Designing a minibinder against an Escherichia tail assembly chaperone

The target is a tail assembly chaperone from Escherichia, or possibly one domain of it: MNNYVWSASHVSFFPKSMLPDYESAGWNLSDVVDVVDDIFQTYRSMPPEGKILGVVDGMPEWIDKPPVPNSVLLSDELARLASEYKNDRVQLNDAYVAAMVSDGPSEQTKQQAVRDQIVQRKSQYTADIAAAKLKYPI

The starting design is an 80-residue minibinder: SEEEKEKRLKELKEALKKNDEEKAKAVIKNADSELLELIKEYLKTHEFKPHHFPMLFLEYPEQAKKEKEKEKEKLAKELN

Predicted starting complex, target first:
């Protein structure tokens, strides 16, 4: 009983009952082959550690996962750092607004404390960027 | 707008995380060609496959065909 077919060109399985729908939608499925359920269940599953789904002699096979380039790792780390900085700056900006509208005798001290925190947070962000570039040289 | 496209892409990403194919399909169904390219790249880079989301991978080509036909009609009017 074959519920799926394999396409080497798409490196994927397709539900056999939906092939006419896929072809009507513009998929080129001229290379599909029937596969036994054991093949589908094996290769639709989570890859073994260190493997990804690939094609060997037109059939599914676990192949070695390529190493992630440093450019991708750096990009991901910089995005994480930017998100953390944005969140922290929202909180610091809110604190500065609160210090600005405070009319108490400590108003200047509160404003300066928040300005100092902003300066320190910006300095830390700059340092974090530099460290990320050293960690993932490209 | 870029802001609207980023919002729609975020909606797609969240629907896929929750395995909500109908919501993801709705995003594709209303997408213009620019958003469709963003969606295509996202699906490719995250190695989503038709056996994971069968209905999603049917909806994308249908909407892309509709948007291609709209572009052809717009160009025909501009040549007048």
């Amino acid at each position: 009983m074959n519920n799926y077919v394999w396409s080497a060109s798409h490196v994927s399985f397709f539900p056999k009952s939906m092939l006419p729908d896929y072809e009507s939608a513009g998929w080129n499925l001229s290379d599909v082959v029937d596969v036994v359920d054991d093949i589908f269940q094996t290769y639709r599953s989570m890859p073994p550690e260190g493997k990804i789904l690939g094609v060997v002699d037109g059939m599914p096979e676990w192949i070695d996962k390529p190493p992630v380039p440093n450019s991708v790792l750096l990009s991901d780390e910089l995005a994480r750092l930017a998100s953390e900085y944005k969140n922290d700056r929202v909180q610091l900006n809110d604190a500065y607004v609160a210090a600005m509208v405070s009319d108490g005798p400590s108003e200047q001290t509160k404003q300066q404390a928040v300005r100092d925190q902003i300066v320190q947070r910006k300095s830390q962000y700059t340092a974090d960027i530099a460290a990320a570039k050293l960690k993932y040289p490209i | 707008s870029e802001e609207e496209k980023e919002k729609r892409l975020k909606e797609l990403k969240e629907a896929l995380k929750k395995n909500d194919e109908e919501k993801a399909k709705a995003v594709i169904k209303n997408a213009d060609s620019e958003l469709l390219e963003l969606i295509k790249e996202y699906l490719k880079t995250h190695e989503f496959k038709p056996h994971h989301f069968p209905m999603l991978f049917l909806e994308y080509p249908e909407q892309a065909k509709k948007e291609k036909e709209k572009e052809k009609e717009k160009l025909a009017k501009e040549l007048n």

All structures and binding outcomes here are computed predictions, not measurements.

With K49N, F57M and L58E, predicted binding goes down. The replacements remove a charge from a binder loop and, on helix 4, trade an aromatic ring for a flexible chain and a leucine for an acid. Neither this variant nor the start can be placed reliably on the target, so contacts cannot explain the drop. The start remains the working design.

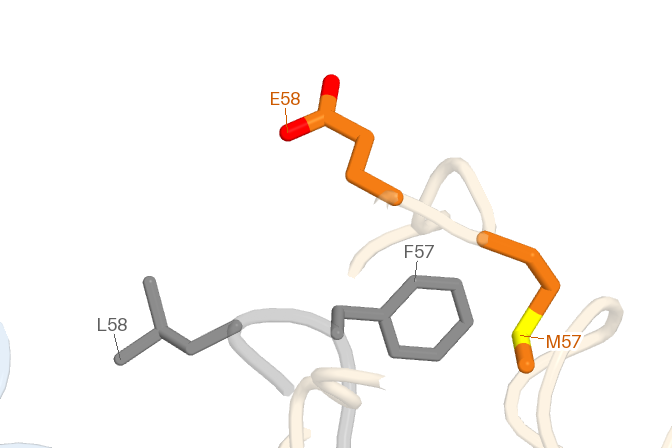
L58E and F57M, with the old binder laid onto the new pose; old side chains are gray, new ones orange and target residues blue, though none is close enough to draw here. Only one of the repeated predictions is pictured each time, with dashes for its possible hydrogen bonds; the text follows the consensus of the predictions, so the two can differ.

In the event of K49N, L58K and P61F, modelled affinity stays about the same. Helix 4 gains a positive charge and an aromatic ring, but the binder still has no clear docking position, and the start is kept.

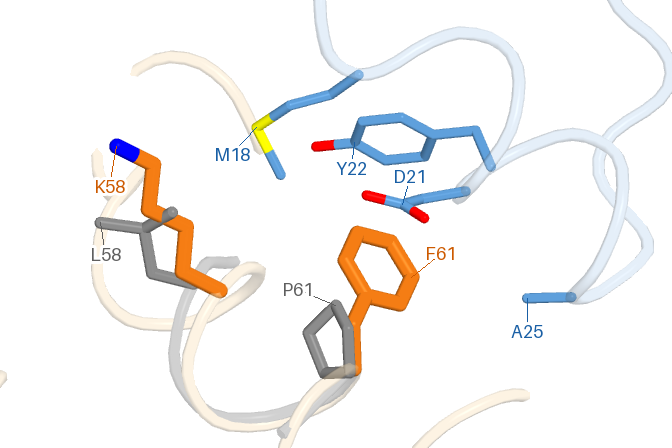
P61F and L58K by target Met18, Asp21, Tyr22 and Ala25, with the old binder laid onto the new pose.

For the H51V, F57Y and L58I variant, we'd expect weaker binding than the working design's. The loop loses a hydrogen-bonding ring, while helix 4 gains a hydroxyl and a beta-branched side chain. Without a dependable complex the cause is unclear, and nothing is kept.

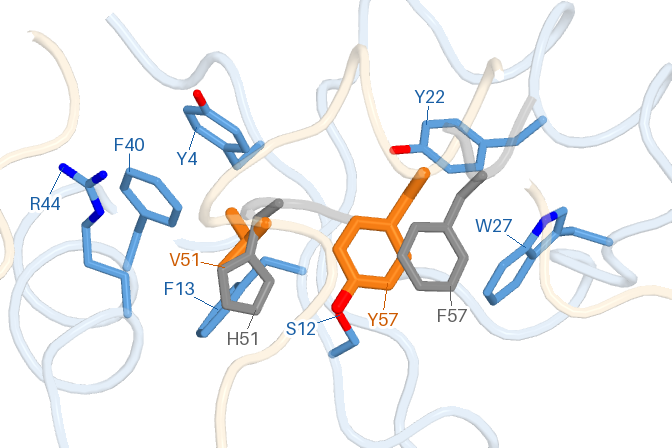
H51V and F57Y by target Ser12, Phe13, Tyr22, Trp27 and Arg44.

With P50Q, H51E and L58T, computed binding falls. The loop gives up a rigid proline and gains an acid, and position 58 becomes smaller and more polar. Again there is no trustworthy interface to read, so we stay with the start.

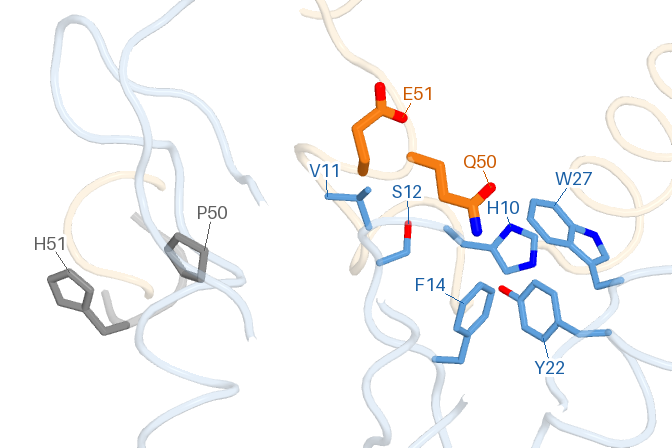
P50Q and H51E by target Ser12, Phe14, Tyr22 and Trp27, with the old binder laid onto the new pose.

Given E47G, P61A and Q63K, affinity is predicted to increase greatly. The binder now docks convincingly, with Ala61 on helix 4 resting against target Trp27. Neither Gly47 in the loop nor Lys63 on helix 4 makes lasting contact. Removing proline may regularize the helix while leaving a methyl group to meet the indole, and glycine may help the loop turn, but their contributions can't be separated. This becomes the working design.

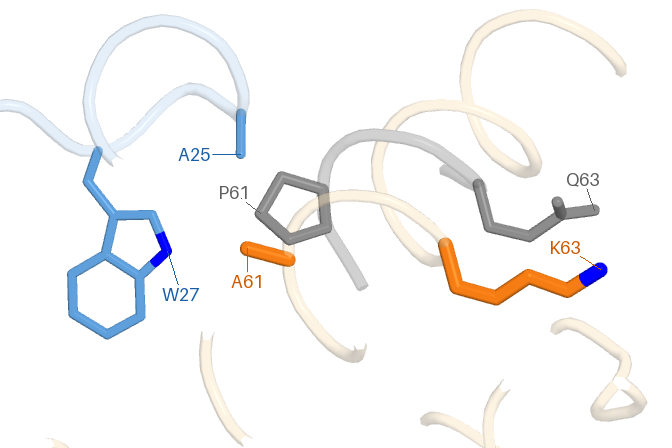
P61A and Q63K by target Ala25 and Trp27.

For the H46E, F57Y and L58K variant, we'd expect stronger binding. Glu46 on helix 3 grazes target Met46, where histidine had no stable contact. The ring at 57 switches from target Trp27 to Tyr22. Lys58 loses leucine's contact with target Tyr22 but still lies against Met18 and Asp21, whose charge it may complement. Elsewhere, binder Phe48 picks up target Met46, while binder Lys49 loses its packing against target Ser12 and binder His51 its main-chain pairing with target Phe13. No single replacement can be credited for this trade, and all three enter the working design.

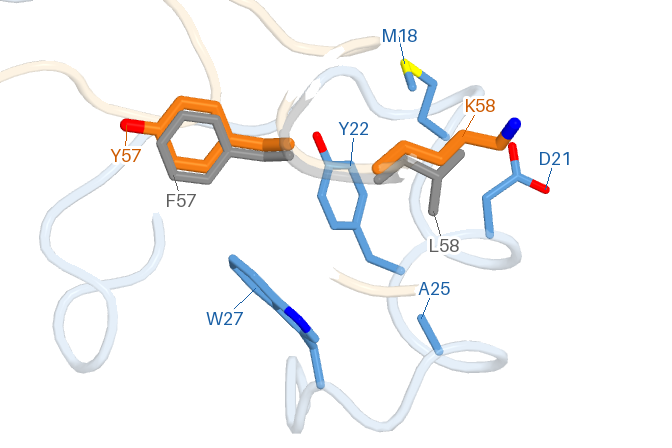
L58K and F57Y by target Met18, Asp21, Tyr22 and Trp27.

With K49I, H52R and A61Y, predicted binding drops sharply. In the working design, Lys49 brushes target His10, Val11, Ser12 and Leu53, and binder His52 hydrogen-bonds to the backbone of target Arg44 while leaning on Met46. The variant no longer docks reliably and is dropped. Arginine may be too long to reproduce that bond, or tyrosine too bulky beside target Trp27.

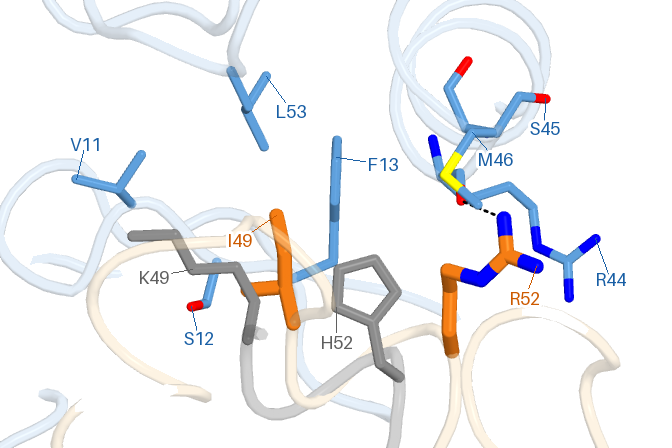
H52R and K49I by target Val11, Arg44, Met46 and Leu53.

In the event of H51S, M55Y and A61L, modelled affinity decreases greatly, and no clear complex survives. Binder His51 normally lies against target Phe13 and Arg44, hydrogen-bonding to both backbones and to Ser12, a span serine probably can't cover. The other replacements add bulk where binder Met55 skims target Met18 and binder Ala61 meets target Trp27. The working design stands.

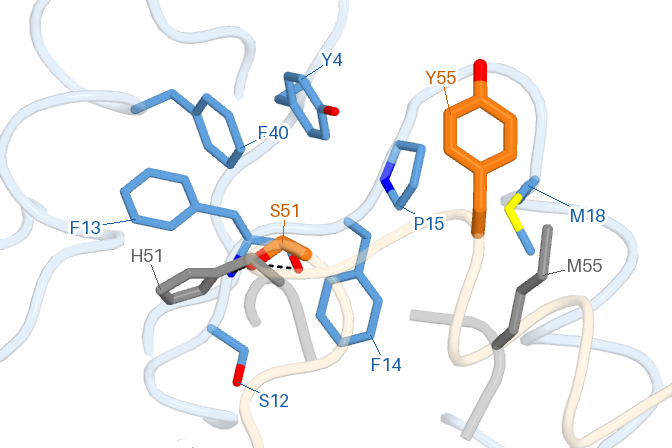
H51S and M55Y by target Ser12, Phe13, Pro15 and Met18.

For the H52Q, Y57F and K58Y variant, we'd expect far weaker binding. Its placement is uncertain, and it is set aside. Glutamine can hydrogen-bond but lacks the flat ring that binder His52 lays on target Met46. The binder also loses a hydroxyl near target Tyr22 and a positive charge near Asp21, and any of these could matter.

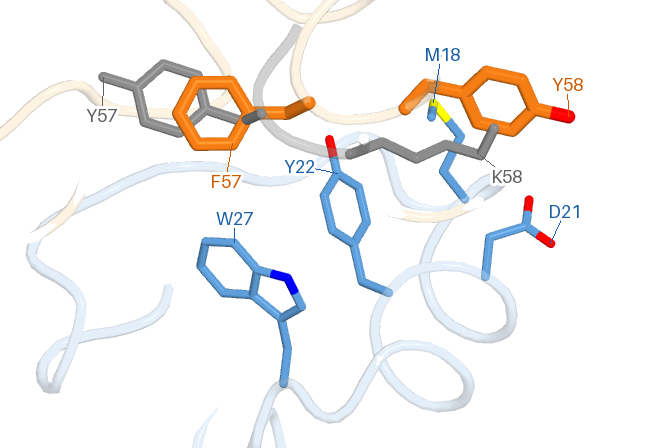
K58Y and Y57F by target Met18, Asp21, Tyr22 and Trp27.

With F48M, P54Q and E62D, computed binding goes down steeply, and the docking becomes undefined. Binder Pro54 had nestled against target Pro15 and Met18, its backbone hydrogen-bonded to Tyr22, and a flexible, polar glutamine plausibly suits that nonpolar spot poorly. The variant also removes the ring resting on target Met46 and shortens an acid that only just reached target Ala25. It is not kept.

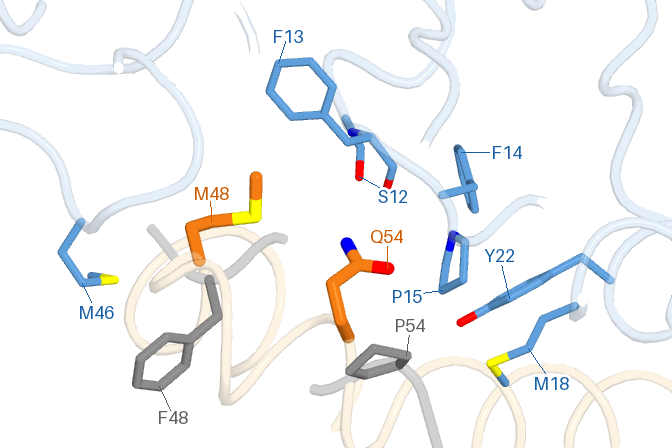
P54Q and F48M by target Pro15, Met18, Tyr22 and Met46, with the variant laid onto the earlier design's pose.

Given Y57W, K58T and K65I, affinity is predicted to fall a long way, leaving no dependable pose. Binder Lys65 had lain on target Ala25 and hydrogen-bonded to the backbone of Ser24, a bond isoleucine's side chain cannot make. Tryptophan may also crowd target Tyr22, and threonine may fall short of Met18 and Asp21. We keep the working design.

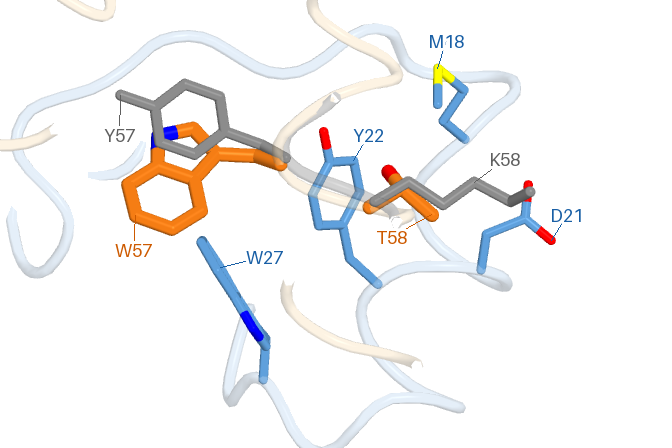
K58T and Y57W by target Met18, Asp21, Tyr22 and Trp27, with the variant laid onto the earlier design's pose.

For the E46D, F48Q and E62L variant, we'd expect much weaker binding. The binder's glutamates at 46 and 62 made only glancing contacts, so one suspect is the loss of Phe48 as a hydrophobic partner for target Met46. The variant has no settled position in which to check that, and it is discarded.

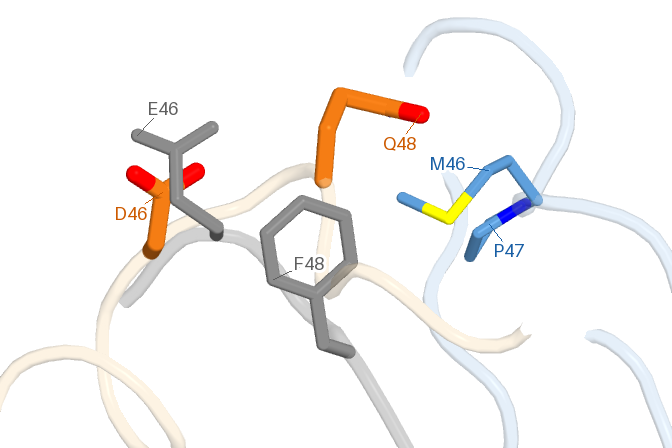
F48Q and E46D by target Met46 and Pro47, with the variant laid onto the earlier design's pose.

With E46I, K49Y and H51W, predicted binding declines heavily and the docking is lost. Binder Glu46 and Lys49 touched the target only lightly, whereas His51 fitted closely among target Ser12, Phe13 and Arg44. Tryptophan is larger and lacks histidine's acceptor nitrogen, so it may not fit that network. Nothing carries forward.

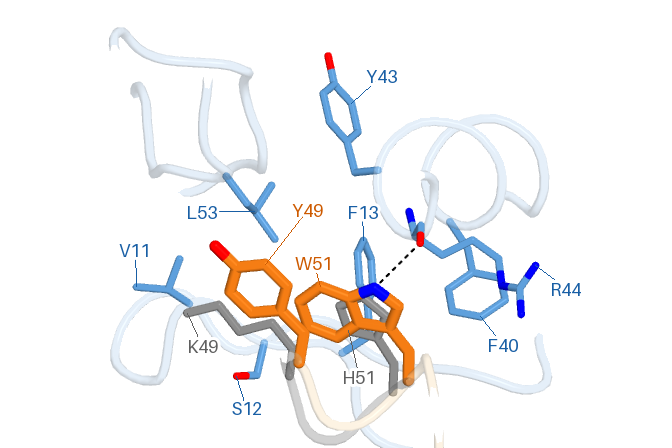
H51W and K49Y by target Val11, Ser12, Phe13, Arg44 and Leu53.

In the event of H51Q, M55D and Y57F, modelled affinity decreases greatly. Here the binder docks in a shifted position. Gln51 still lies against target Phe13 and Arg44 and bonds to the Phe13 backbone, but the hydrogen bonds to Ser12 and Arg44 are gone. Binder Asp55 leaves target Met18, and binder Phe57 meets both target Tyr22 and Trp27. Binder Lys40 now reaches target Trp27 and the Gly26 backbone, and binder Lys49 bonds to the backbone of target Val11. Against that, binder Phe48, Pro50 and Pro54 come away from target Met46, Trp27 and Pro15, respectively. The new contacts apparently don't repay the losses, and the working design is unchanged.

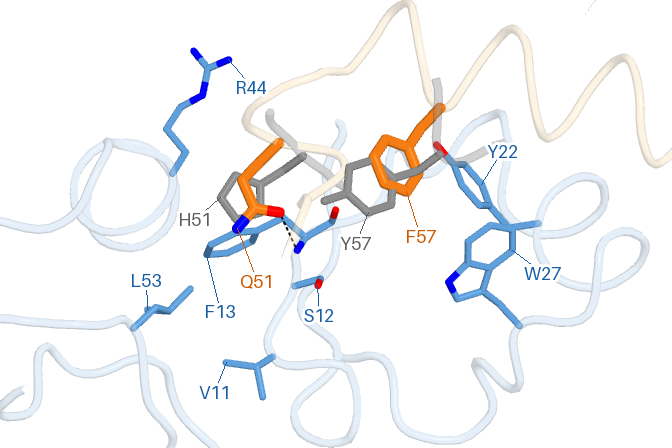
H51Q and Y57F by target Ser12, Phe13, Tyr22, Trp27 and Arg44.

For the K49Q, H52F and A61F variant, we'd expect far weaker binding. Phenylalanine at 52 keeps a ring but cannot make histidine's bond to the backbone of target Arg44, and at 61 it may crowd target Trp27. Position 49 also loses its charge. The variant has no reliable placement and is dropped.

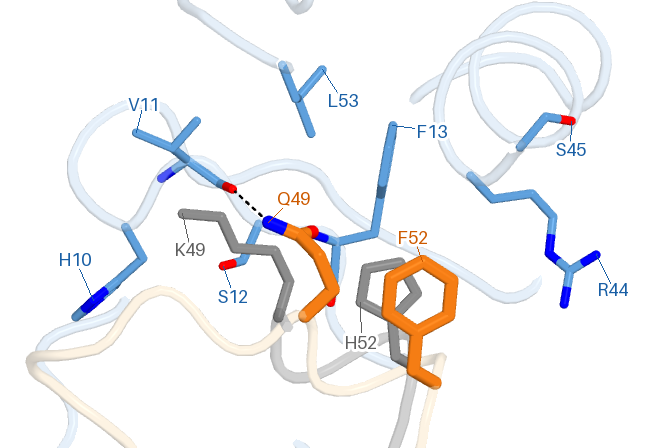
K49Q and H52F by target Val11, Ser12, Arg44, Ser45 and Leu53.

With M55E, K58F and A61V, computed binding falls sharply, and the complex is again unresolved. These helix 4 replacements put an acid by nonpolar target Met18, a rigid ring by Asp21 and a branched side chain by Trp27. Each is a plausible mismatch, and none is retained.

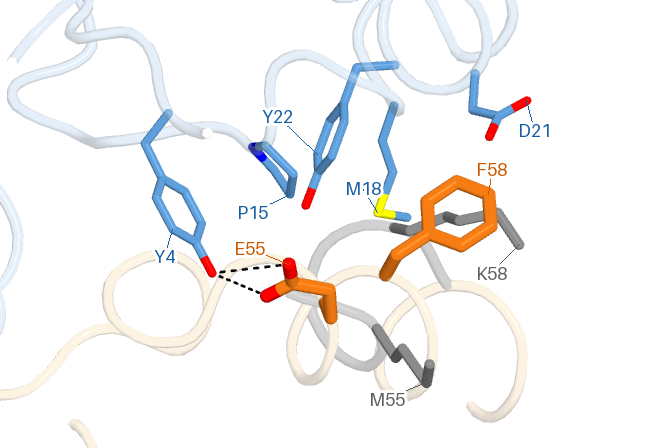
K58F and M55E by target Pro15, Met18, Asp21 and Tyr22.

Given K5I, F48Y and K58L, affinity is predicted to increase. Position 5 on helix 1 has no lasting target contact before or after, and Tyr48 keeps a ring on target Met46. The restored Leu58 packs against target Tyr22 as well as Met18 and Asp21, and its backbone hydrogen-bonds to Tyr22. The main chain of binder His51 also gains bonds to target Ser12 and the Phe13 backbone. Leucine may suit its largely hydrophobic patch better than lysine, though that swap is never tested alone. All three replacements are kept.

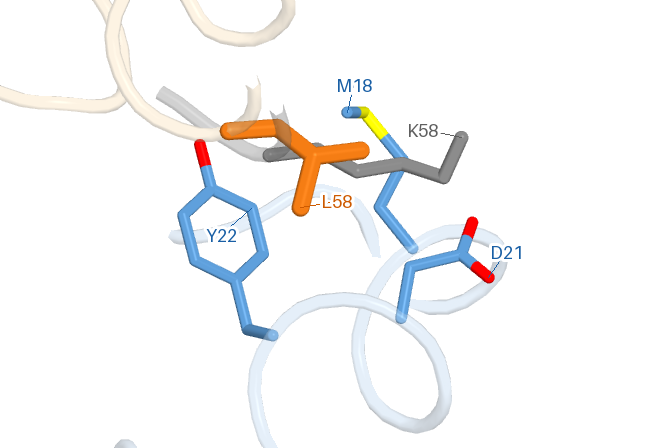
K58L by target Met18, Asp21 and Tyr22.

That variant is the best overall, with a confidently modelled interface and far better predicted binding than the start. It carries K5I, H46E, E47G, F48Y, F57Y, P61A and Q63K: SEEEIEKRLKELKEALKKNDEEKAKAVIKNADSELLELIKEYLKTEGYKPHHFPMLYLEYAEKAKKEKEKEKEKLAKELN

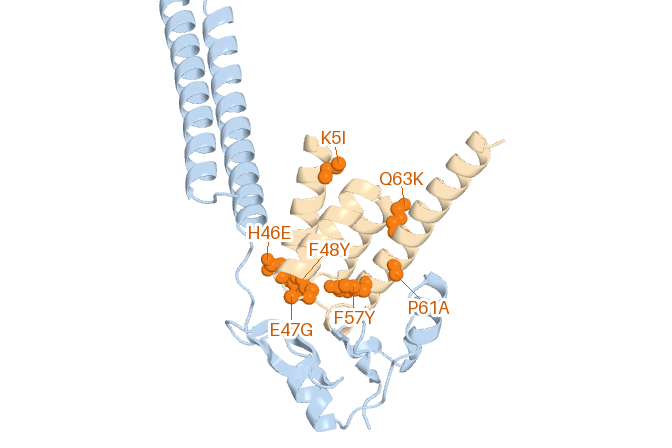
The final complex, with the target pale blue, the binder pale orange and side chains that differ from the start as orange spheres.

The predictions favor an interface carried by the binder's loop at 48 to 52 and by helix 4, though each preference is inferred from grouped replacements. In the loop they favor histidine at 51, bonding to target Ser12 and the backbones of Phe13 and Arg44, and histidine at 52, bonding to the backbones of target Arg44 and Ser45. Around these sit an aromatic ring at 48 for target Met46, lysine at 49 along target Val11 and Leu53, and proline at 50 against target Ser12, Phe14 and Trp27.

On helix 4 they favor Pro54, Met55, Tyr57 and Leu58 covering the patch formed by target Pro15, Met18 and Tyr22, with lysine tolerated at 58. A small alanine at 61 suits target Trp27, and lysine at 65 reaches the backbone of target Ser24. They argue against replacing either histidine, putting glutamine at 48 or 54, placing acids at 55 or 58, and using proline or anything bulkier than alanine at 61.